An aspartate on a loop of the target, a putative pterin-4-alpha-carbinolamine dehydratase from Corynebacterium tapiri, meets both an opposite charge and a like charge on the starting antibody Fv. Nearby strands mix acidic side chains with valines. All structures and binding effects here are predictions, and none has been measured.

Target sequence: MPPRLRGMTAEDLGAFEEVDGLLVADFETTDFNQGVKFVVAIGEAADKADHHPDVLLAYNSVTVTLKSHDVDAITSRDHRMARTITELHSAL

Starting Fv: VH: QVQLQQSGDDLVKPGASVKLSCKASGYSFTTNLIDWIKQRPGQGLEWIGRIGTGNGTTYYNEIFKGKATLTVDISSSTAYIQLSSLSSEDSAVYFCARTIRAFRGAPYWGQGTSVTVSS VL: DIQMTQSPASLSASVGETVTITCRTSGDIYGYLAWYQQKQGKSPQLLVYNANNLRDGVPSRFSGSGSVTQYTLKISSLQPEDFGNYYCQHGYNGPYTFGGGTKVEIK

Modelled complex:
């Protein structure tokens, strides 16, 4: 079993779920423009952390996928970004 | 572990309605997409529609509008399909499946519920 | 609505052969295509998502490819457990229709 506890709990994933080696989350939004604002905030956080998710913007949802592409696996960077993105969504 | 547990098989009379359930478990999330799929004996898969468990938003295949009604009980993470005005063409196995938007497909499927409409 | 044309409807092949199944779409689906395997009496199982991503636990002899309106599932070195029905499904815009299916029989 990979060591998963690096000072983190299940709540550290926020809205994210691990599926097939990816952290994925579907965030509800009220309209397309709220999604645009959310994606902009994600982009700013991703550039600051130098760790970038895949993001899909749809009419009333934003879908986010995290994996450390340089190692083709979930890492602590992914967990940290998952918490950050969850917090960004709750602040909308 | 995500699981989709469907209600037991039904034998129903023509003209009646039936309501099938699909209980999702093994998760903690804000959003769940449940698709319903019909498969007649010896036939292929036919997409009925999709419901978002977080907001109840539905999408239907046009050929099932008026036949199928999708609902959810958010507190129990249970999705339902009601089939109305049943005829022999409605005899089929009905699957629920959880779609993940990142996959644009369904990695989790229920076991199926068989509905038989007696002639 | 996007129409899905899957071919062949059935095929027979020997263990160890390589087979391909094709799914053609009536419009661009931008790679949003899934492949499913269904054994008799069982629920479908997702094999490939987004045209070419293999689901965890699916043997590497399965691969998906394609773009725009033509997609292919390839099974290299066919095994006895691979017989069954295969379906494509697009995930672009609803309705999210399935192909007609391909029955794979082992000779």
């Amino acid at each position: 079993m990979p060591p998963r506890l690096r000072g983190m709990t299940a709540e550290d994933l926020g809205a994210f779920e691990e599926v097939d080696g990816l952290l994925v989350a579907d965030f509800e939004t009220t309209d397309f423009n709220q999604g645009v604002k959310f994606v902009v905030a994600i982009g700013e956080a991703a550039d600051k952390a130098d760790h970038h998710p895949d993001v899909l913007l749809a009419y009333n949802s934003v879908t986010v996928t995290l994996k450390s592409h340089d190692v083709d696996a979930i890492t602590s960077r992914d967990h940290r970004m998952a918490r950050t993105i969850t917090e960004l969504h709750s602040a909308l | 572990q995500v699981q989709l547990q469907q209600s037991g098989d039904d034998l129903v009379k023509p003209g009646a309605s039936v309501k099938l359930s699909c209980k999702a478990s093994g998760y903690s999330f804000t959003t769940n997409l449940i698709d319903w799929i019909k498969q007649r004996p010896g036939q292929g898969l036919e997409w009925i529609g999709r419901i978002g468990t977080g907001n109840g938003t539905t999408y239907y295949n046009e050929i099932f509008k008026g036949k199928a009604t999708l609902t959810v009980d958010i507190s129990s993470s249970t999705a339902y399909i009601q089939l109305s005005s049943l005829s022999s063409e409605d005899s089929a196995v009905y699957f629920c499946a959880r779609t993940i938007r990142a996959f644009r497909g369904a990695p989790y499927w229920g076991q199926g519920t068989s509905v038989t409409v007696s002639s | 609505d996007i129409q899905m044309t899957q071919s062949p409807a059935s095929l027979s092949a020997s263990v160890g052969e390589t087979v391909t199944i094709t799914c053609r779409t009536s419009g661009d689906i931008y790679g949003y295509l899934a492949w499913y395997q269904q054994k008799q009496g069982k629920s479908p199982q997702l094999l490939v998502y987004n045209a070419n991503n293999l689901r965890d636990g699916v043997p590497s002899r399965f691969s998906g490819s394609g773009s725009v309106t033509q997609y292919t599932l390839k099974i290299s070195s066919l095994q006895p457990e691979d017989f069954g029905n295969y379906y494509c499904q697009h995930g672009y815009n609803g309705p999210y229709t399935f192909g007609g299916g391909t029955k794979v029989e082992i000779k």

Numbering is sequential along each chain. Antibody residues carry VH or VL, while unprefixed ones, such as that aspartate, Asp20, belong to the target.

## Round 1

Problem: VH Arg104 grazes Leu56, VH Tyr108 Val19, and VL Tyr49 Asp20 and Leu22. VL Asp56 makes a backbone hydrogen bond to Asp20. Is VH R104Y+Y108G with VL Y49N+D56F affinity-enhancing, affinity-reducing or neutral?

Solution: Strongly affinity-reducing, as predicted against the start. No reliable pose emerges, so the cause is unclear, but removing the like charge beside Asp20 is not enough to carry this set.

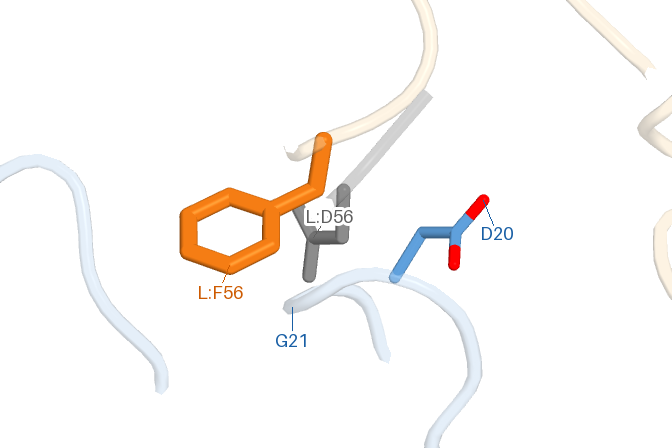
VL D56F near Asp20 and Gly21, with the old side chain gray, the new one orange and target residues blue. The close-ups each come from a single predicted structure, whose polar contacts are dashed; the discussion ignores those that don't recur across predictions.

## Round 2

Problem: In CDR-H3, VH Ile100 and VH Phe103 rest on Val19, the latter also on Asp20. VH Asn55 skims Glu28 and Asn60. Might VH N55A+I100V+F103V make a weaker binder?

Solution: Yes, a far weaker one in the prediction, with no dependable placement. Shrinking two hydrophobic side chains may leave Val19 poorly covered.

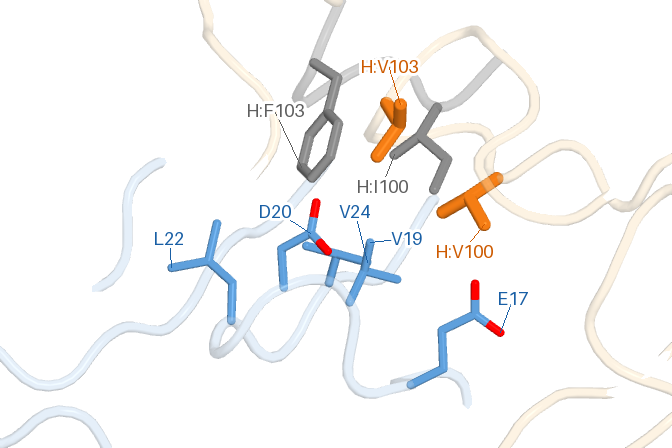
VH I100V+F103V near Val19, Asp20 and Val24.

## Round 3

Problem: VH Thr31 brushes Asp26, while VH Thr57 and VH Ala106 make no lasting contact. VH T31N+T57R+A106L: good idea or bad idea for binding?

Solution: Neither, really. Predicted binding holds about steady, and the start remains the running best. VH Asn31 still brushes Asp26, VH Arg57 just reaches Asn60, and VH Leu106 stays clear, so the interface changes little.

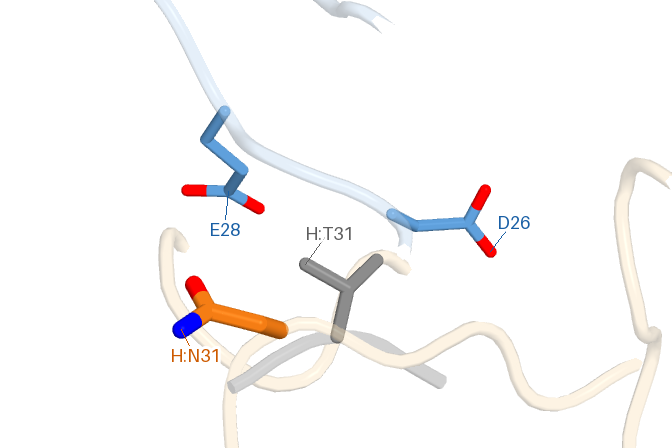
VH T31N near Asp26 and Glu28.

## Round 4

Problem: VH Arg101 lies against Asp26 and Thr63, VH Phe103 covers Val19 and Asp20, and VH Thr31 grazes Asp26. Does VH T31I+R101H+F103V damage binding?

Solution: It does; modelled binding suffers badly, and the pose is uncertain. Losing a positive charge beside Asp26 and a ring over Val19 could both contribute.

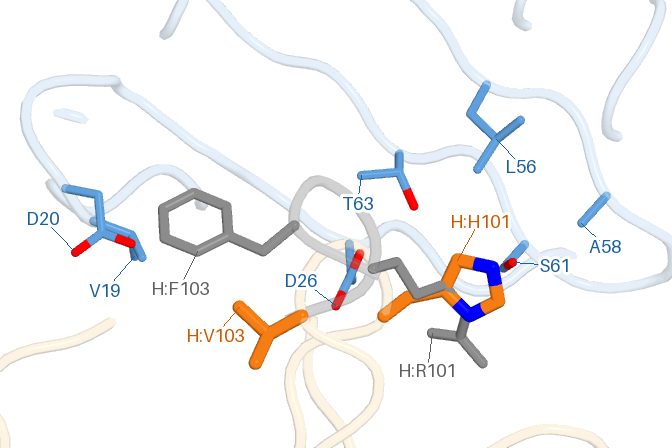
VH R101H+F103V near Val19, Asp20, Asp26 and Thr63.

## Round 5

Problem: In CDR-H2, VH Asn55 only skims Glu28 and Asn60. Neither VH Thr57 nor VL Tyr30 holds a contact. How would you classify the effect of VH N55L+T57R with VL Y30S on affinity?

Solution: Affinity-enhancing by prediction, and all three mutations enter the running best. The pose shifts. VH Leu55 lies along Glu28, Thr29 and Thr30, with a backbone hydrogen bond to Glu28, while VH Arg57 bonds to the backbone of both threonines. VH Tyr59 gains a hydrogen bond to Asn60, VH Ile100 reaches Val24, and VH Arg101 reaches Ser61. VL Ser30 stays clear.

CDR-H2 appears to become a second anchor. Since VH T57R brings no evident gain in round 3, the arginine may need its new neighbour or the shifted pose.

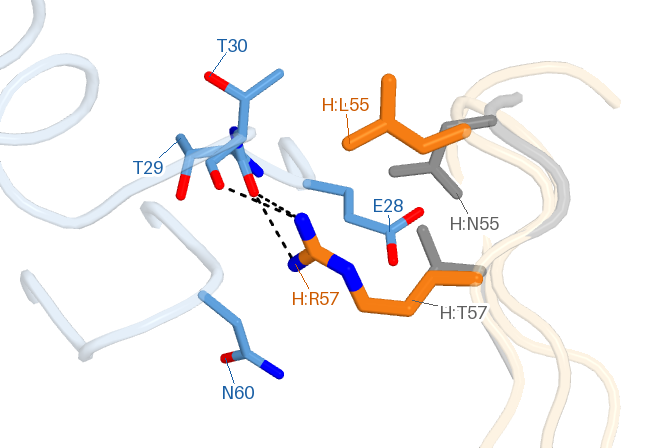
VH N55L+T57R near Glu28, Thr29, Thr30 and Asn60, with the binders superimposed.

## Round 6

Problem: VH Gly52 lightly touches Glu28, VH Tyr108 grazes Glu17 and Val19, and VL Asp56 sits against Asp20. Could VH G52D+Y108A with VL D56E weaken the binder?

Solution: Yes, it is predicted to be much weaker, with no settled pose. A new carboxylate near Glu28 and a longer one near Asp20 may be repelled.

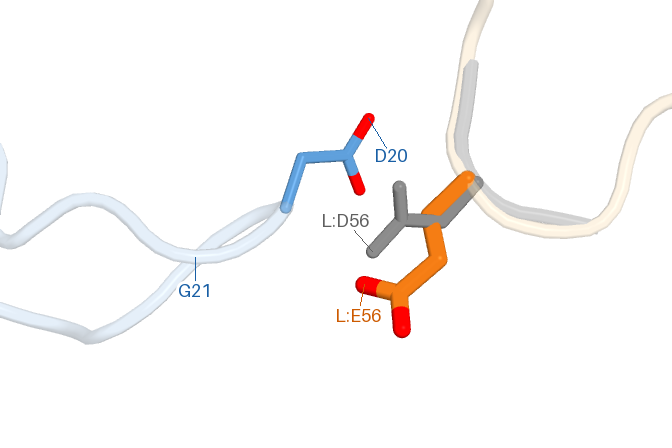
VL D56E near Asp20 and Gly21, overlaid on the earlier pose.

## Round 7

Problem: VH Thr31 now rests on Ala15, and VH Tyr59 bonds to Asn60. VH Arg101 spans Asp26, Ser61 and Thr63, hydrogen-bonding to the first two. VH T31E+Y59M+R101Y: good idea or bad?

Solution: Bad idea; computed binding drops. VH Met59 loses Asn60. VH Tyr101 keeps the backbone bond to Asp26 and meets Leu56 and Thr63, but gives up Ser61. These polar losses seem to outweigh the gains: VH Glu31 touches Phe27 and bonds to the Glu28 backbone, and VH Arg57 meets Asn60.

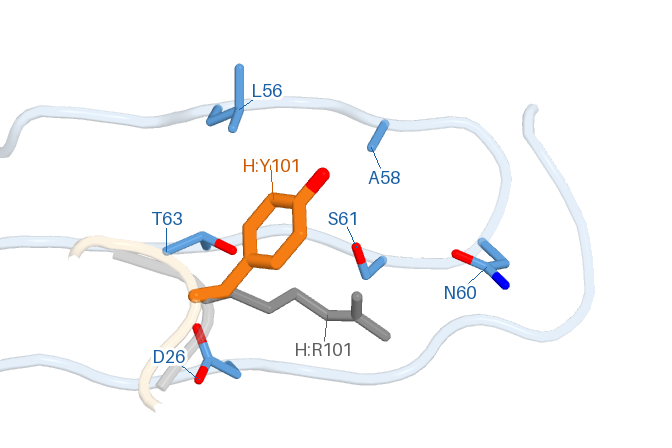
VH R101Y near Asp26, Leu56, Ser61 and Thr63.

## Round 8

Problem: VH Thr31 contacts Ala15 from CDR-H1, while VH Ala106 has no steady partner. Does VH T31N+A106L harm binding?

Solution: It doesn't; predicted binding is about stable, and neither mutation is kept. VH Asn31 only grazes Asp26 and VH Leu106 stays off the target, suggesting that the Ala15 contact is worth little.

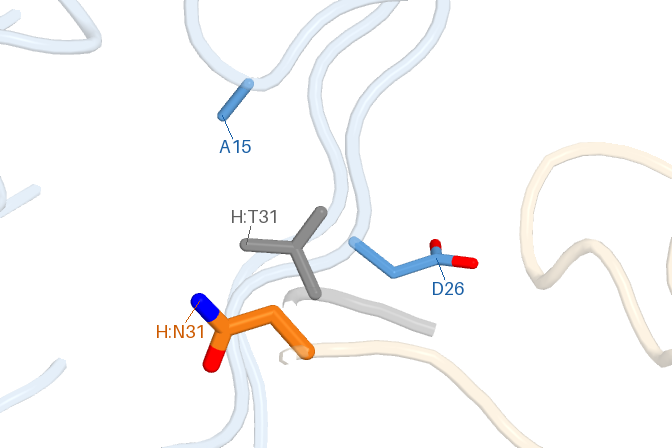
VH T31N near Ala15 and Asp26.

## Round 9

Problem: VH Leu55 lines Glu28 through Thr30, flanked by VH Gly54 and VH Gly56, which skim Glu28. VH Thr31 touches Ala15. Does VH T31V+G54N+L55W+G56E enhance affinity, reduce it or leave it alone?

Solution: It reduces predicted affinity. VH Val31 meets Asp26 and VH Asn54 meets Glu28, but VH Glu56 finds no partner. VH Trp55 keeps both threonines while losing Glu28 and its backbone bond. A bulky ring and the loss of two flexible glycines may spoil the loop's fit.

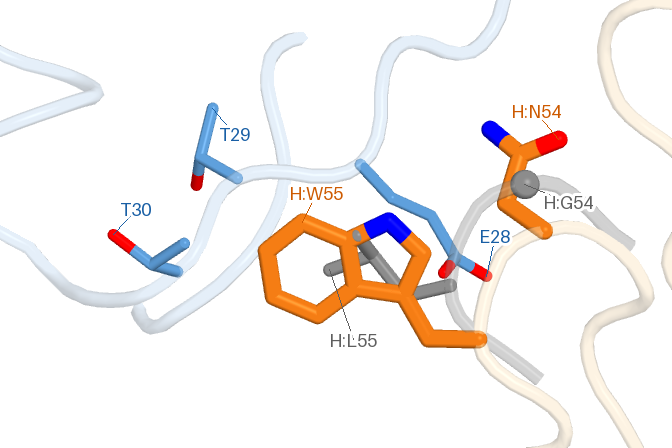
VH G54N+L55W near Glu28, Thr29 and Thr30.

## Round 10

Problem: VH Gly52 and VH Gly54 brush Glu28, VH Arg104 brushes Leu56, and VL Asp56 adjoins Asp20. Would you expect VH G52D+G54N+R104V with VL D56E to bind more weakly?

Solution: Yes, far more weakly in the model, with no trustworthy pose. VH G52D and VL D56E recur from round 6, again suggesting repulsion or crowding at acidic residues, though neither is tested alone.

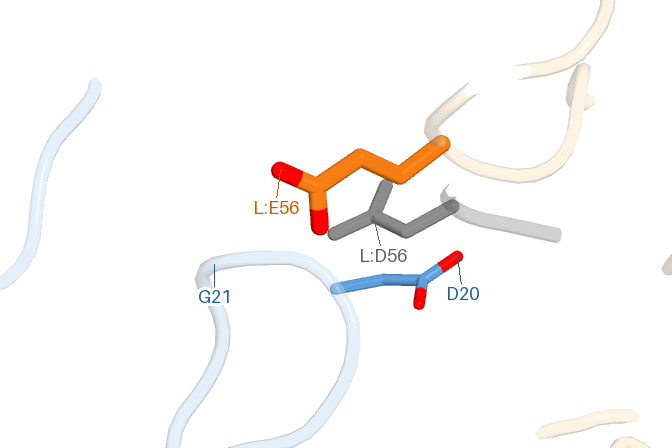
VL D56E near Asp20 and Gly21.

## Round 11

Problem: VH Ala102 sits on Val24, VH Phe103 on Val19 and Asp20, and VH Thr31 on Ala15. VH T31N+A102V+F103L: good move or bad?

Solution: Neither; expected binding hardly moves, and the running best stands. VH Val102 keeps Val24, VH Leu103 keeps Val19, and VH Asn31 meets Phe27. VH Arg57 gains a salt bridge to Glu28 and VL Tyr49 settles against Asp20, while VH Ile100 leaves Val24. The target's valines seem to tolerate these hydrophobic swaps.

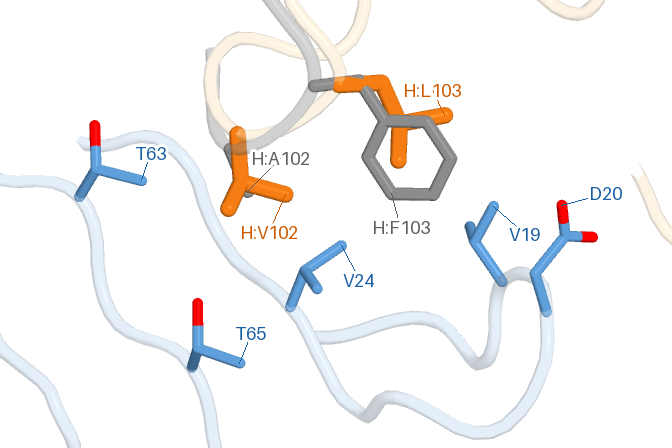
VH A102V+F103L near Val19, Asp20 and Val24.

## Round 12

Problem: VL Arg55 forms a salt bridge with Asp20, VH Arg101 engages Asp26, Ser61 and Thr63, and VH Leu33 has no stable contact. Does VH L33F+R101L with VL R55A damage binding?

Solution: It does; predicted binding suffers severely, leaving no convincing pose. Removing two arginines that face acidic residues is a plausible cause, although the added ring may matter too.

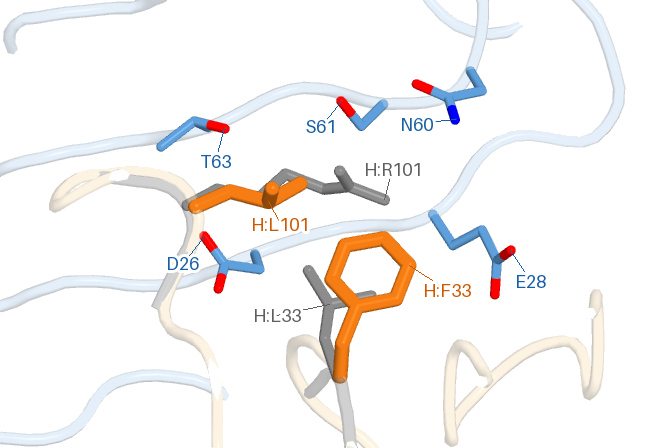
VH L33F+R101L near Asp26, Glu28, Ser61 and Thr63, overlaid on the earlier pose.

## Round 13

Problem: The same two arginines face Asp26 and Asp20. VH Tyr27 is off the target, and VL Leu54 grazes Asp20. Is VH Y27N+R101S with VL L54K+R55Y affinity-enhancing, affinity-reducing or neutral?

Solution: Affinity-reducing, by computation. VL Tyr55 touches Asp20 without a salt bridge, and VL Lys54 merely grazes it. VH Ser101 keeps Asp26 and bonds to Thr63 but loses Ser61. New hydrogen bonds, from VH Asn27 to Glu17 and VL Tyr49 to Asp20, apparently cannot replace well-placed positive charges.

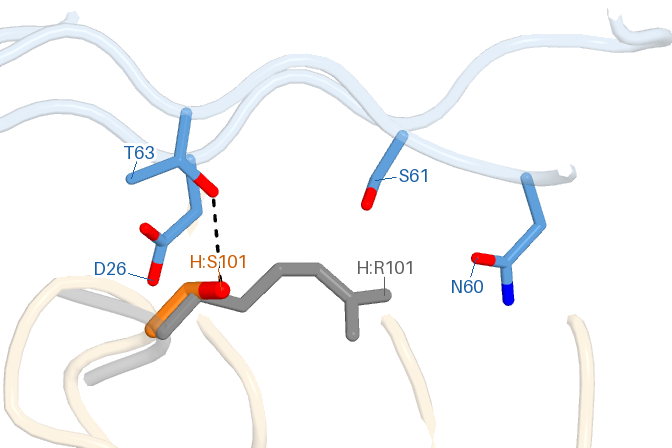
VH R101S near Asp26, Ser61 and Thr63.

## Round 14

Problem: VH Gly54 skims Glu28, VH Tyr59 hydrogen-bonds to Asn60, and VH Ala102 touches Val24. Might VH G54T+Y59F+A102G give a weaker binder?

Solution: Yes, predicted binding is far weaker, and no firm pose results. The set removes a bonding hydroxyl and a methyl group on Val24 while adding bulk near Glu28, and any of these could be responsible.

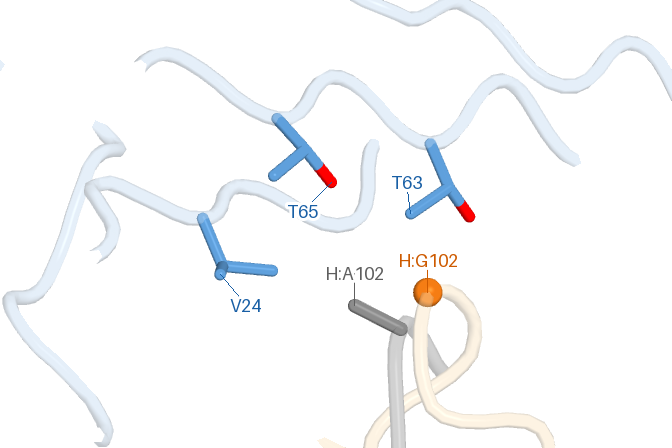
VH A102G near Val24, Thr63 and Thr65.

## Round 15

Problem: VL Tyr32 has no regular contact, and the framework residue VL Tyr49 only brushes Asp20. VL Y32F+Y49E: good idea or bad idea?

Solution: Bad idea; modelled binding drops sharply, without a reliable pose. The glutamate may be repelled by Asp20, which already has VL Asp56 close by.

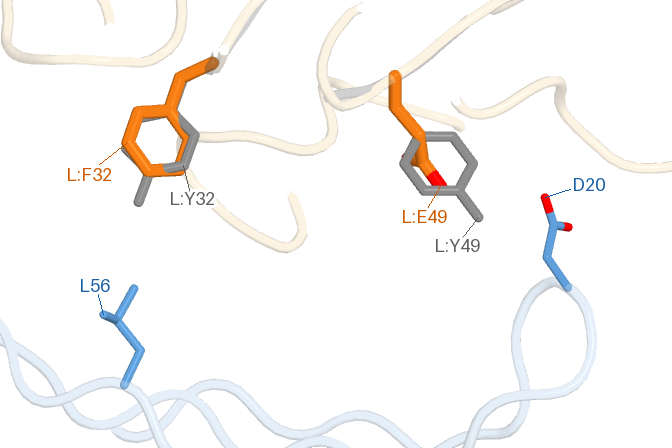
VL Y32F+Y49E with target Asp20 and Leu56, overlaid on the earlier pose.

## Round 16

Problem: VH Thr31 meets Ala15, VH Ala102 meets Val24, VL Tyr49 grazes Asp20, and VL Pro95 lies off the interface. Does VH T31N+A102I with VL Y49V+P95L hurt binding?

Solution: It doesn't; predicted binding improves, and all four mutations join the running best. VH Ile102 rests on Val24, which VH Ile100 releases. VH Asn31 skims Ala15, Asp26, Phe27 and His89, and neither new VL residue holds a contact. Isoleucine may cover Val24 more fully than alanine or valine, but its share of the gain is not isolated.

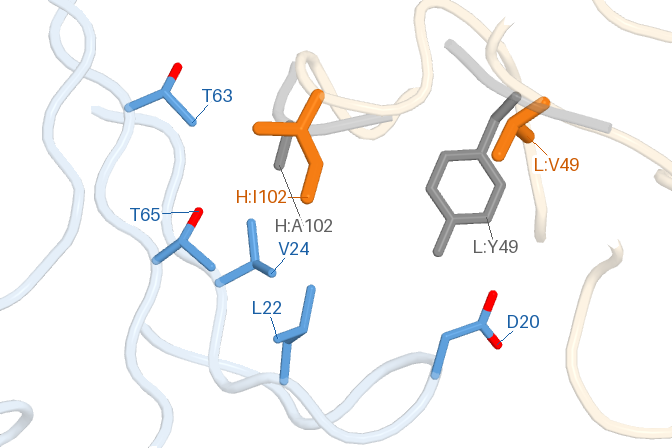
VH A102I and VL Y49V with Asp20, Leu22 and Val24.

## Round 17

Problem: Neither VH Asn32 in CDR-H1 nor VH Ala106 in CDR-H3 steadily touches the target. Would you classify VH N32L+A106L as affinity-enhancing, affinity-reducing or neutral?

Solution: Affinity-enhancing in the prediction, and both are kept. Neither leucine holds a target contact, so the effect is probably indirect, perhaps through loop packing. VH Leu33 now lies against Asp26 and Glu28, and VH Tyr59 bonds to Glu28, while VH Leu55 loses its backbone bond there. VH A106L appears in two neutral sets earlier, which hints at a role for VH N32L, but the backgrounds differ.

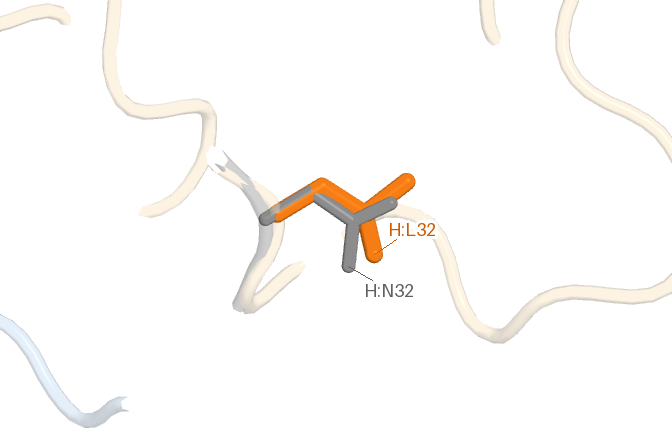
VH N32L, with no target residue near enough to draw.

## What the target asks for

The overall best design carries VH T31N+N32L+N55L+T57R+A102I+A106L and VL Y30S+Y49V+P95L, and is predicted to bind far better than the start, with a confidently modelled interface.

Final Fv: VH: QVQLQQSGDDLVKPGASVKLSCKASGYSFTNLLIDWIKQRPGQGLEWIGRIGTGLGRTYYNEIFKGKATLTVDISSSTAYIQLSSLSSEDSAVYFCARTIRIFRGLPYWGQGTSVTVSS VL: DIQMTQSPASLSASVGETVTITCRTSGDISGYLAWYQQKQGKSPQLLVVNANNLRDGVPSRFSGSGSVTQYTLKISSLQPEDFGNYYCQHGYNGLYTFGGGTKVEIK

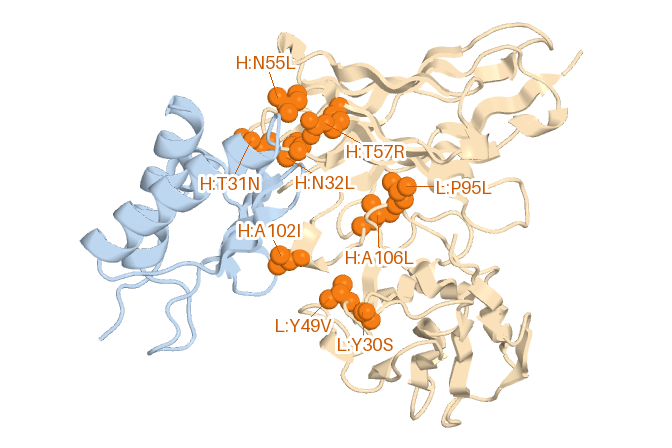
The final complex, with the target pale blue, the binder pale orange and side chains that differ from the start as orange spheres.

The predictions favor arginines facing the target's acids: VH Arg98 at Glu17, VH Arg101 at Asp26 and Ser61, and VL Arg55 at Asp20. They also favor substantial hydrophobic side chains at VH positions 100, 102 and 103, covering Val19 and Val24. A second anchor uses VH Leu55 along Glu28 through Thr30, VH Arg57 bonding to the backbone of Thr29 and Asn60, and VH Tyr59 bonding to Glu28 and Asn60, with VH Leu33 against Asp26 and Glu28.

They disfavor sets that add or lengthen acidic side chains near Asp20, put acids or extra bulk in place of the CDR-H2 glycines, replace VH Arg101, VL Arg55 or VH Tyr59, or markedly shrink the hydrophobic cover. Because every round combines mutations, each preference for a single position remains an inference.